# Fitting a nanobody to the strand edge of a sulfurtransferase

Binding an exposed β-strand poses two chemical problems at once: its backbone needs well-aligned hydrogen-bond partners, while the greasy and polar side chains around it each need suitable company. A nanobody faced such a site, flanked by loops and helices, on a sulfurtransferase from a Magnetococcales bacterium. All structures and binding effects here were computed, and none was measured.

Target: MNAVTAQELKSLINQSGVVLLDVREDEEVQKRPFEGVNLIHIPMQQVPANLKLLEDYKQIVVACVVGGRSAHVCEFLNTQGFDNVSNLIGGITAWEEQ

Starting nanobody: QVQLVESGGGSVQAGGSLRLSCAASGSISGINIIGWYRQAPGKQRELVAAIRSSGRISYADFVKGRFTISRDNAKNTVYLQMNSLKPEDTAVYYCKAVKRLGGTPGISSHYWGQGTQVTVSS

Folding the sequences together gives this model.
Amino acid sequence: MNAVTAQELKSLINQSGVVLLDVREDEEVQKRPFEGVNLIHIPMQQVPANLKLLEDYKQIVVACVVGGRSAHVCEFLNTQGFDNVSNLIGGITAWEEQ
Amino acid sequence: QVQLVESGGGSVQAGGSLRLSCAASGSISGINIIGWYRQAPGKQRELVAAIRSSGRISYADFVKGRFTISRDNAKNTVYLQMNSLKPEDTAVYYCKAVKRLGGTPGISSHYWGQGTQVTVSS
């Protein structure tokens, strides 16, 4: 499982073709948005039906609150042939501590 | 992919006015909300104003009628007219767009501009 820290994401996220995939529920995103980060939001249970939305990125960093749900999504995406996915260690919680 | 470019920031004395612009380009079909956030040094980024594709507008309580958001659909540009500026309005102002994706509710992309500095001197 590929993983990145919040510090690493800060360096990566402005690079062309890198996207943050936020897999939290709508209410969680509304209450605690990733500020200043371009992202795609797909709640975890909706990811399997929306793989086409993820096809054109060089690197996908997957995030949730603390990293649990996003790790499961990374594993699923790997089984679907995505070799360019990484889990955000500590999720938005770690991101906010920067 | 959506690109947002802010302009119109600068320095102004208290009581003055500025007009910020946010030009959207790229794959802009499906943007359902666009608006302005600001971040002062040492503070969290906060919503200032937003306009939905429906035309509904939201303002933060601190705006108190001093700022007006508007949209020019032909130019794909959103404006923030800022009047009666106060030193506490000093911040970097960011444009944010939310684009609805696919036909499934709750799936979206979020895009930010690089920001424009607004400085209000007493």
């Amino acid at each position: 499982m590929n993983a990145v820290t919040a510090q690493e994401l800060k360096s990566l996220i402005n690079q062309s073709g890198v996207v943050l995939l936020d897999v939290r529920e709508d209410e969680e995103v509304q209450k605690r948005p990733f500020e200043g980060v371009n992202l795609i939001h797909i709640p975890m249970q909706q990811v399997p039906a929306n793989l086409k939305l993820l096809e054109d990125y060089k690197q996908i960093v997957v995030a949730c609150v603390v990293g649990g749900r996003s790790a499961h999504v990374c594993e699923f995406l790997n089984t679907q042939g995505f070799d360019n996915v990484s889990n955000l260690i500590g999720g938005i919680t770690a991101w906010e501590e920067q | 992919q959506v690109q947002l470019v802010e302009s119109g920031g600068g320095s102004v004395q208290a009581g003055g006015s500025l007009r910020l612009s946010c030009a959207a380009s790229g794959s802009i079909s499906g943007i359902n909300i666009i608006g302005w956030y600001r971040q002062a040094p040492g503070k969290q980024r906060e919503l200032v104003a937003a306009i939905r594709s429906s035309g509904r507008i939201s303002y933060a309580d601190f705006v108190k009628g001093r700022f007006t958001i508007s949209r020019d659909n032909a130019k794909n540009t959103v404006y923030l007219q800022m009047n009666s500026l106060k030193p506490e309005d000093t911040a970097v102002y960011y444009c944010k767009a939310v684009k609805r994706l696919g036909g499934t509710p709750g799936i979206s992309s979020h895009y930010w501009g690089q920001g424009t500095q607004v400085t209000v001197s007493s």

Numbering runs sequentially along each chain, with no antibody scheme. All changes were in the binder, and each variant was compared with its parent, the best design up to then.

Initially, the binder's CDR3 paired with the target strand, Ser108 to His41 and His110 to Leu39. Binder framework residues Arg45 and Trp112 met the target loop from Glu35 to Asn38.

## CDR3 along the target strand

The predicted effect of L101Y with S109D on binding was a large reduction. Binder Leu101 had packed against target Ile40 and Leu53, while binder Ser109 grazed target Leu39 and Ile40. The variant had no reliable pose. A bulky ring and a new charge may both have suited this greasy patch poorly.

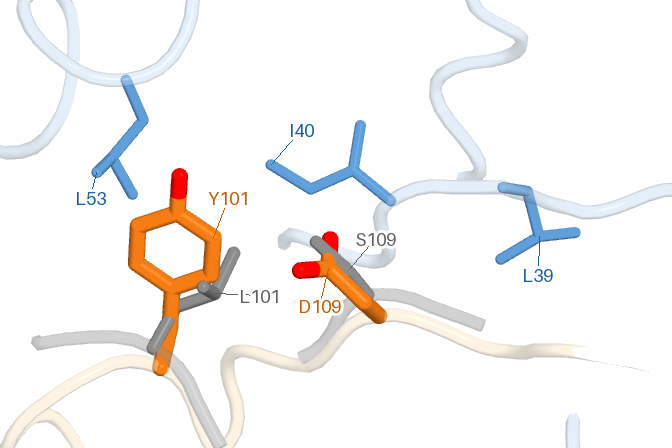
L101Y and S109D near target Leu39, Ile40 and Leu53, with old side chains gray, new ones orange and target residues blue. Here and below, any dashes link polar atoms that lie close in one sampled model; a bond that most other predictions lack is treated as absent in the text.

The computed affinity conferred by I57T, I107V and S108T exceeded the parent's, and all three were kept. Binder Val107 preserved the packing on target Ile42, Gln46 and Asn50, and binder Thr108 the backbone pairing with target His41. Position 57, in CDR2, made no steady contact. Threonine's preference for strands may have helped, but the contacts did not explain the gain.

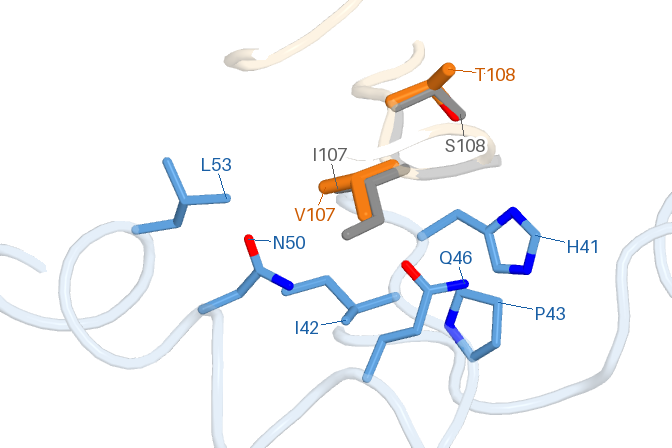
I107V and S108T with target His41, Ile42, Gln46, Asn50 and neighbors.

According to the prediction, the T104G, G106S variant bound better than its parent, which it replaced. Binder Gly106 had by then only brushed the target, whereas serine hydrogen-bonded to target Asp26 and packed on Pro43. A small hydroxyl donor is a natural partner for a carboxylate. Position 104 gave up its faint contact with target Gln46 and Asn50. Elsewhere, binder Gln39 gained a hydrogen bond to target Glu35, and binder Trp112 one to the target Phe34 backbone.

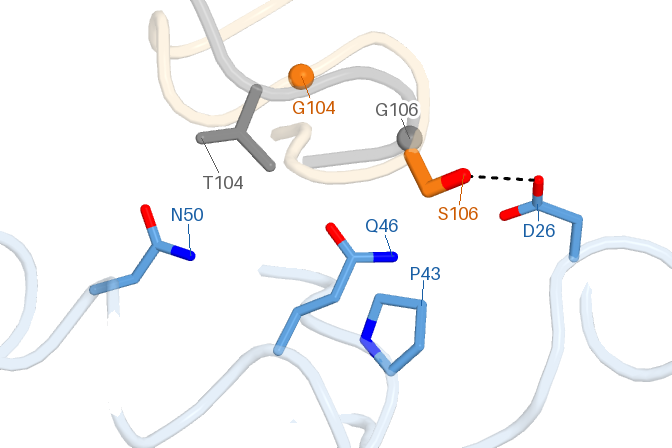
G106S and T104G with target Asp26, Pro43, Gln46 and Asn50.

What was modeled next was S106R with V107F, and it appeared to impair binding severely. No dependable pose emerged to replace binder Ser106's bond to target Asp26 or binder Val107's packing on target Ile42 and Asn50. Both new side chains were much larger, so crowding was plausible.

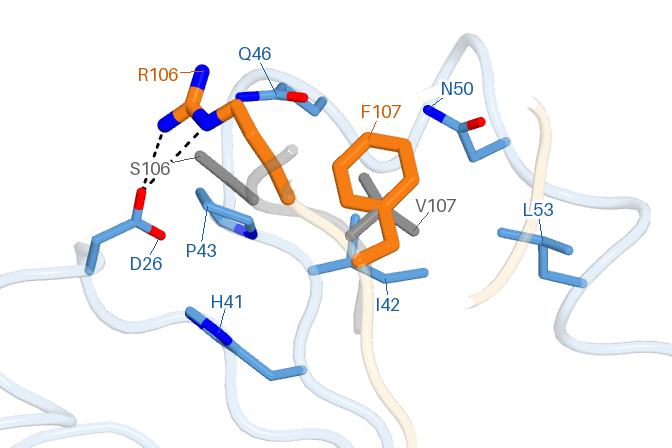
V107F and S106R with target Asp26, Ile42, Asn50 and neighbors.

When V107P and T108D were introduced, the prediction was far looser binding. The model could not place this variant with confidence either. Proline lacks a backbone NH and aspartate is a poor strand former, so they may have undermined the pairing of binder position 108 with target His41.

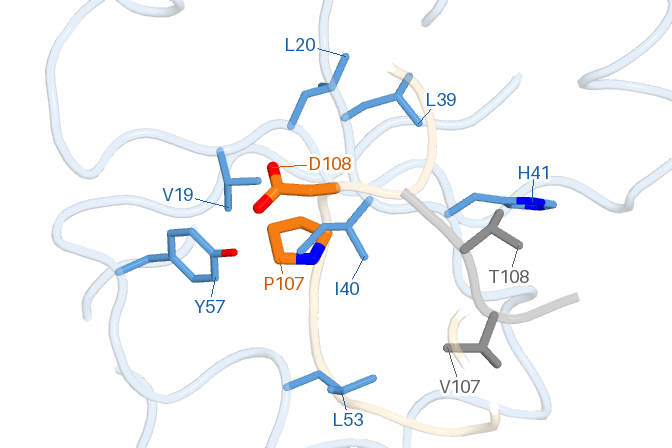
V107P and T108D, laid onto the parent's pose, near target Leu39, Ile40 and His41.

## CDR1, CDR2 and the CDR3 turn

N32R with I34V was worth a look, because it improved predicted binding, and this variant became the parent. Neither CDR1 position touched the target steadily before or after, and binder Gln39 lost its bond to target Glu35. The contacts offered no explanation, so any benefit was presumably indirect.

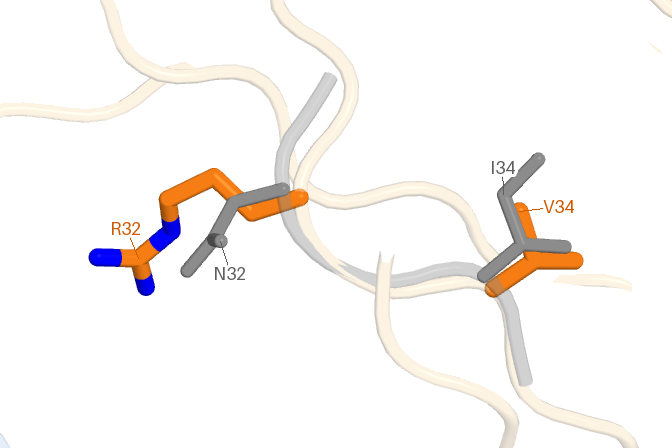
N32R and I34V, with no target residue close enough to draw.

The modeled effect of I33E, R56S and G104S was roughly neutral, so the parent stayed. Binder positions 33 and 56 remained out of steady contact. At binder position 104, serine reached target Gln46 with a hydrogen bond that glycine had lacked. Such a bond may merely have replaced one to water.

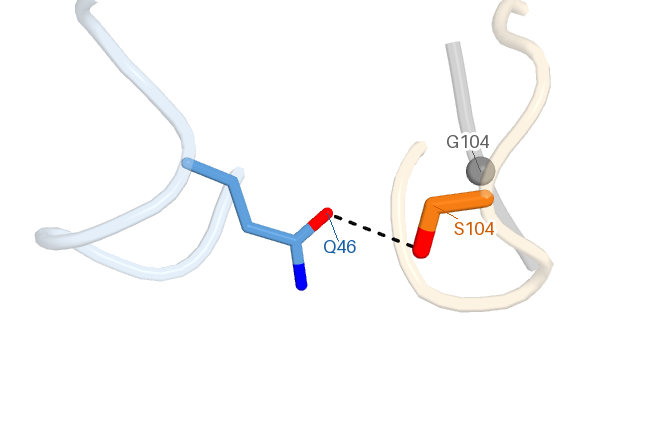
G104S beside target Gln46.

The predicted affinity conferred by G103S, S106N and S109D trailed the parent's by a wide margin. Binder Ser103 gained a backbone hydrogen bond to target Asn50, and binder Val107 added packing on target Gln46. Binder Asn106 bonded through its backbone to target His41 and packed on Asp26 and Pro43, but the hydrogen bond to Asp26 was gone. That loss could have mattered, as could binder Asp109's charge beside target Leu39 and Ile40.

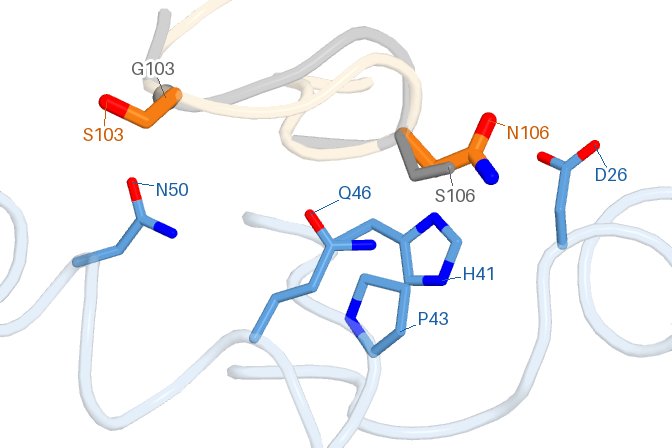
S106N and G103S with target Asp26, His41, Pro43, Gln46 and Asn50.

## The hydrophobic patch and its neighbors

By the model's account, the L101G, G102S, S109K variant bound far worse than the parent. It had no trustworthy pose. Glycine removed the binder side chain that had covered target Ile40 and Leu53, and lysine brought charge toward target Leu39 and Ile40. Binder Gly102 had only skimmed the target, though serine might have restricted the loop.

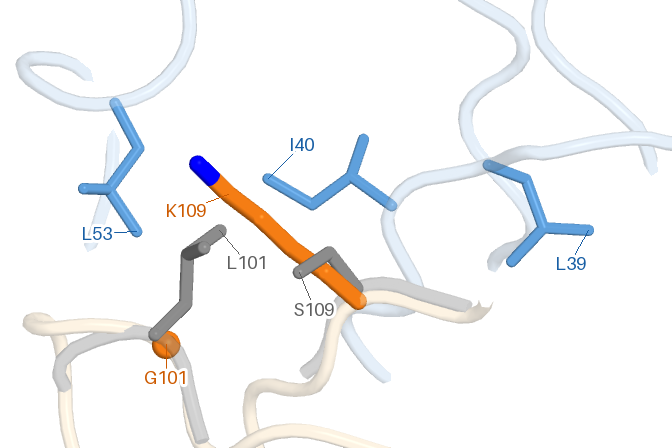
S109K and L101G with target Leu39, Ile40 and Leu53.

Modeled together, S106G, T108S and S109A appeared to impair binding. Binder Ser108 kept its pairing with target His41, and binder Ala109 touched as lightly as serine had. Binder Gly106 and Gly103 formed backbone bonds to target His41 and Asn50, respectively. These apparently did not make up for losing the contacts with target Asp26 and Pro43, or threonine's strand preference.

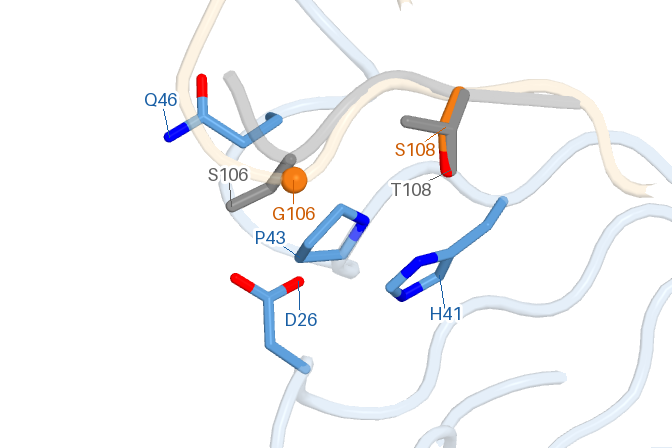
S106G and T108S with target Asp26, His41, Pro43 and Gln46.

Introducing V98I and G104S gave much looser predicted binding. Binder Ser104 again bonded to target Gln46, and position 98 still made no steady contact, but the pose shifted. Binder Arg45 and Trp112 lost their bonds to target Glu35 and Phe34, respectively, and binder Tyr111 left target Asn38. Since G104S had been tolerated in other company, suspicion fell on the extra bulk at the base of CDR3.

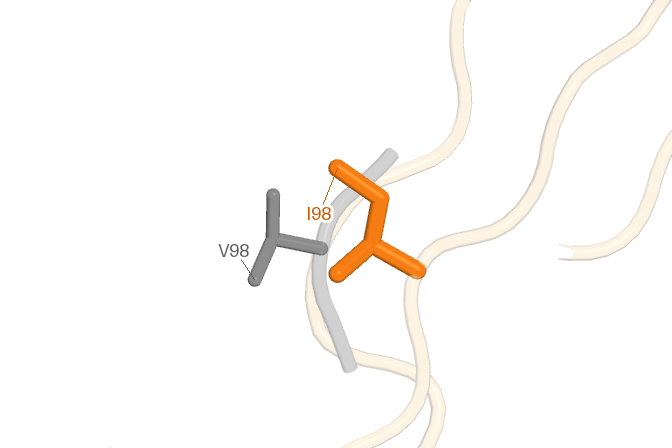
V98I, with no target residue near enough to draw.

L101T with Y111E deserved a look, because it sharply impaired modeled binding. Binder Thr101 lost target Ile40 and scarcely reached Leu53, as might be expected of a shorter, more polar side chain. Binder Glu111 kept tyrosine's packing on target Asn38 and added a hydrogen bond, and binder Val107 picked up target Gln46. However, the framework's bonds from Arg45 to target Glu35 and from Trp112 to target Phe34 disappeared.

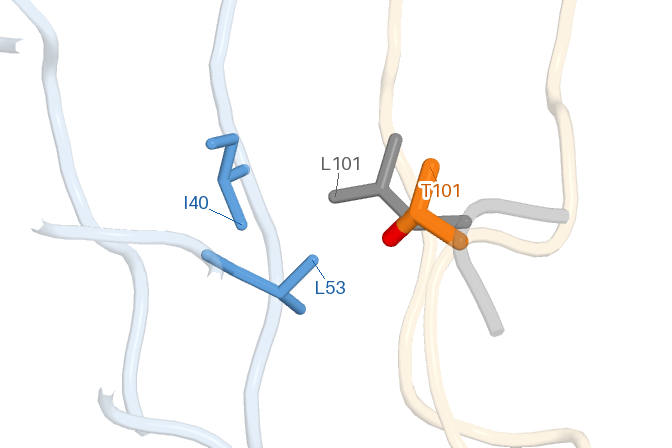
L101T with target Ile40 and Leu53.

The computed effect of I33E with S109A was about neutral, and neither was kept. Binder Glu33 made no steady contact, and binder Ala109 grazed target Leu39 and Ile40 just as serine had. The hydroxyl at 109 therefore seemed dispensable.

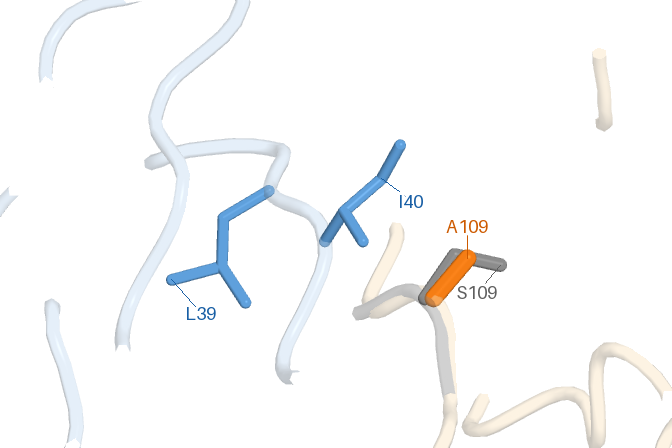
S109A with target Leu39 and Ile40.

The predicted affinity conferred by L101G, S109D and Y111E fell far below the parent's. No convincing pose remained. The changes removed the binder leucine from target Ile40 and Leu53, put an acid near target Leu39 and Ile40, and took the ring off target Asn38. Each had appeared in an earlier losing variant, so none could be singled out.

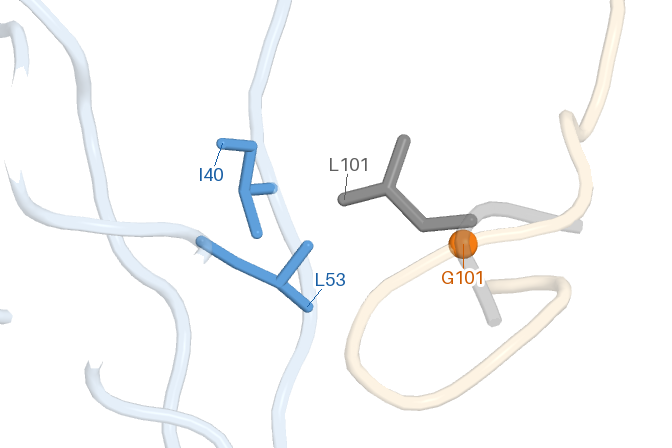
L101G, laid onto the parent's pose, with target Ile40 and Leu53.

## The two ends of the paired strand

According to the prediction, the S106R, Y111G variant bound much worse than the parent. Its placement was too uncertain to read contacts from. Binder Ser106 had held target Asp26 at one end of the strand, and binder Tyr111 had covered target Asn38 at the other. Glycine at 111 offered no such cover and may also have loosened the backbone.

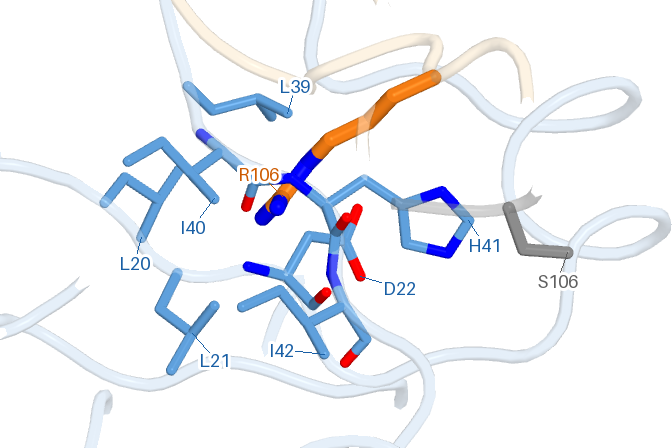
S106R, laid onto the parent's pose, near target Asp22, His41, Ile42 and neighbors.

The next model carried T108F and H110Y, which appeared to impair binding greatly. Both backbone pairings survived, and binder Tyr110 packed on target Val29 as well as Leu39. Binder Gly103 gained a bond to target Asn50, and binder Ser109 packed on target Ile40. But binder Val107 lost target Asn50, and binder Trp112 its bond to target Phe34, suggesting that the larger rings disturbed the surrounding fit.

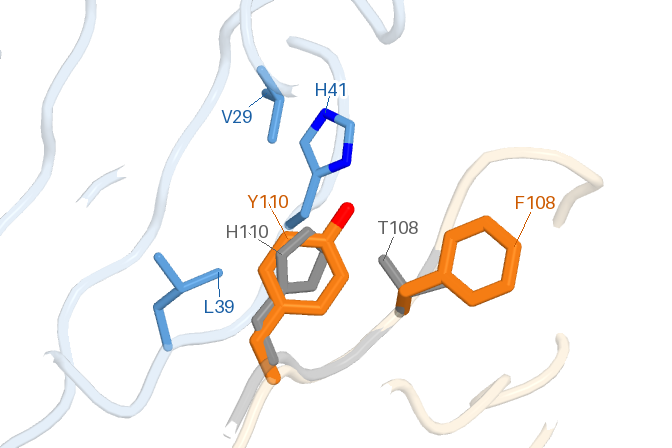
H110Y and T108F with target Val29, Leu39 and His41.

With S106R and Y111F introduced, the model gave looser binding. Binder Arg106 formed salt bridges with target Glu25 and Asp26 and still packed on Pro43. Binder Phe111 stayed on target Asn38, and binder Gln39 regained its bond to target Glu35. The contacts did not account for the drop, though desolvating and immobilizing an arginine can cost more than its salt bridges return.

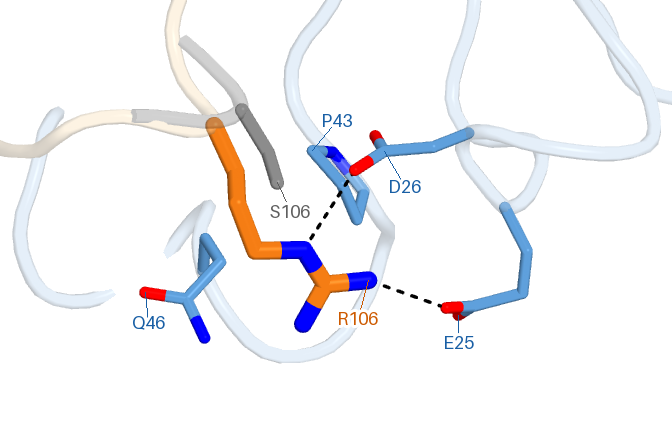
S106R with target Glu25, Asp26, Pro43 and Gln46.

T108S with Y111I merited a look, because it impaired predicted binding. Binder Ser108 still paired with target His41, binder Ile111 still packed on target Asn38, and binder Gln39 again bonded to target Glu35. The contacts left this unexplained, although weaker strand preference or the missing ring could have contributed.

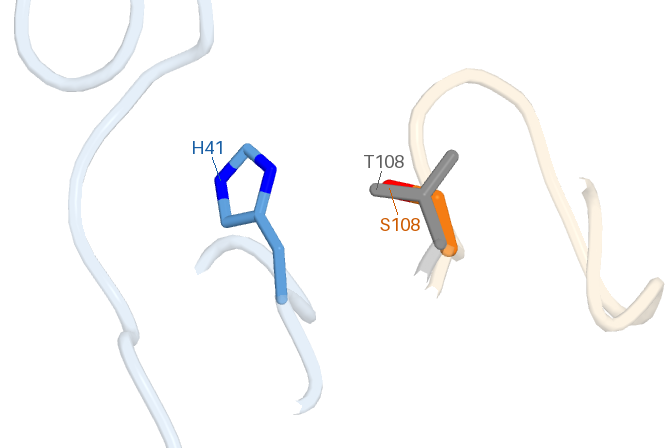
T108S beside target His41.

## What this surface asks of a binder

The best design was the parent established by N32R and I34V, which also carried I57T, T104G, G106S, I107V and S108T. It had a confidently modeled interface and was predicted to bind far better than the start.

Final nanobody: QVQLVESGGGSVQAGGSLRLSCAASGSISGIRIVGWYRQAPGKQRELVAAIRSSGRTSYADFVKGRFTISRDNAKNTVYLQMNSLKPEDTAVYYCKAVKRLGGGPSVTSHYWGQGTQVTVSS

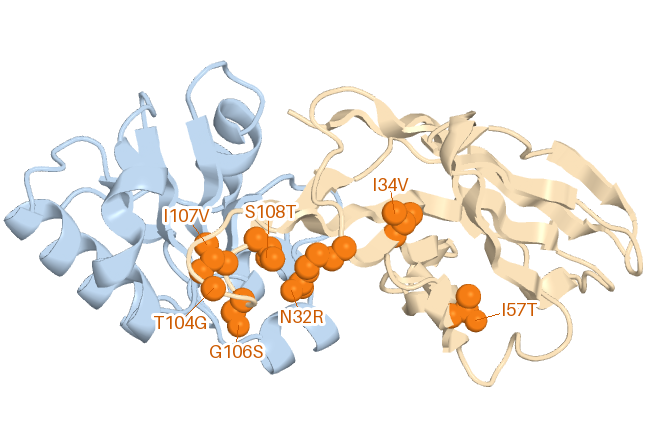
The final complex, with the target pale blue, the binder pale orange and side chains that differ from the start as orange spheres.

Changes always came in groups, so preferences at single positions remain inferences. The predictions favor a CDR3 strand whose backbone pairs binder Thr108 with target His41 and binder His110 with target Leu39. Around it, they favor binder Leu101 as aliphatic cover for target Ile40 and Leu53, compact Val107 against target Ile42 and Asn50, and a small donor, Ser106, for target Asp26. At the other end, they favor binder Tyr111 on target Asn38, with binder Arg45 and Trp112 holding the target loop from Phe34 to Asn38.

They disfavor replacing binder Leu101 or Tyr111, putting charge at 109, arginine at 106, proline at 107 or aspartate at 108, and adding bulk at 98, 107, 108 or 110. Extra hydrogen bonds and salt bridges were no guarantee of better predicted binding, and small side chains that preserved the strand's fit generally fared best.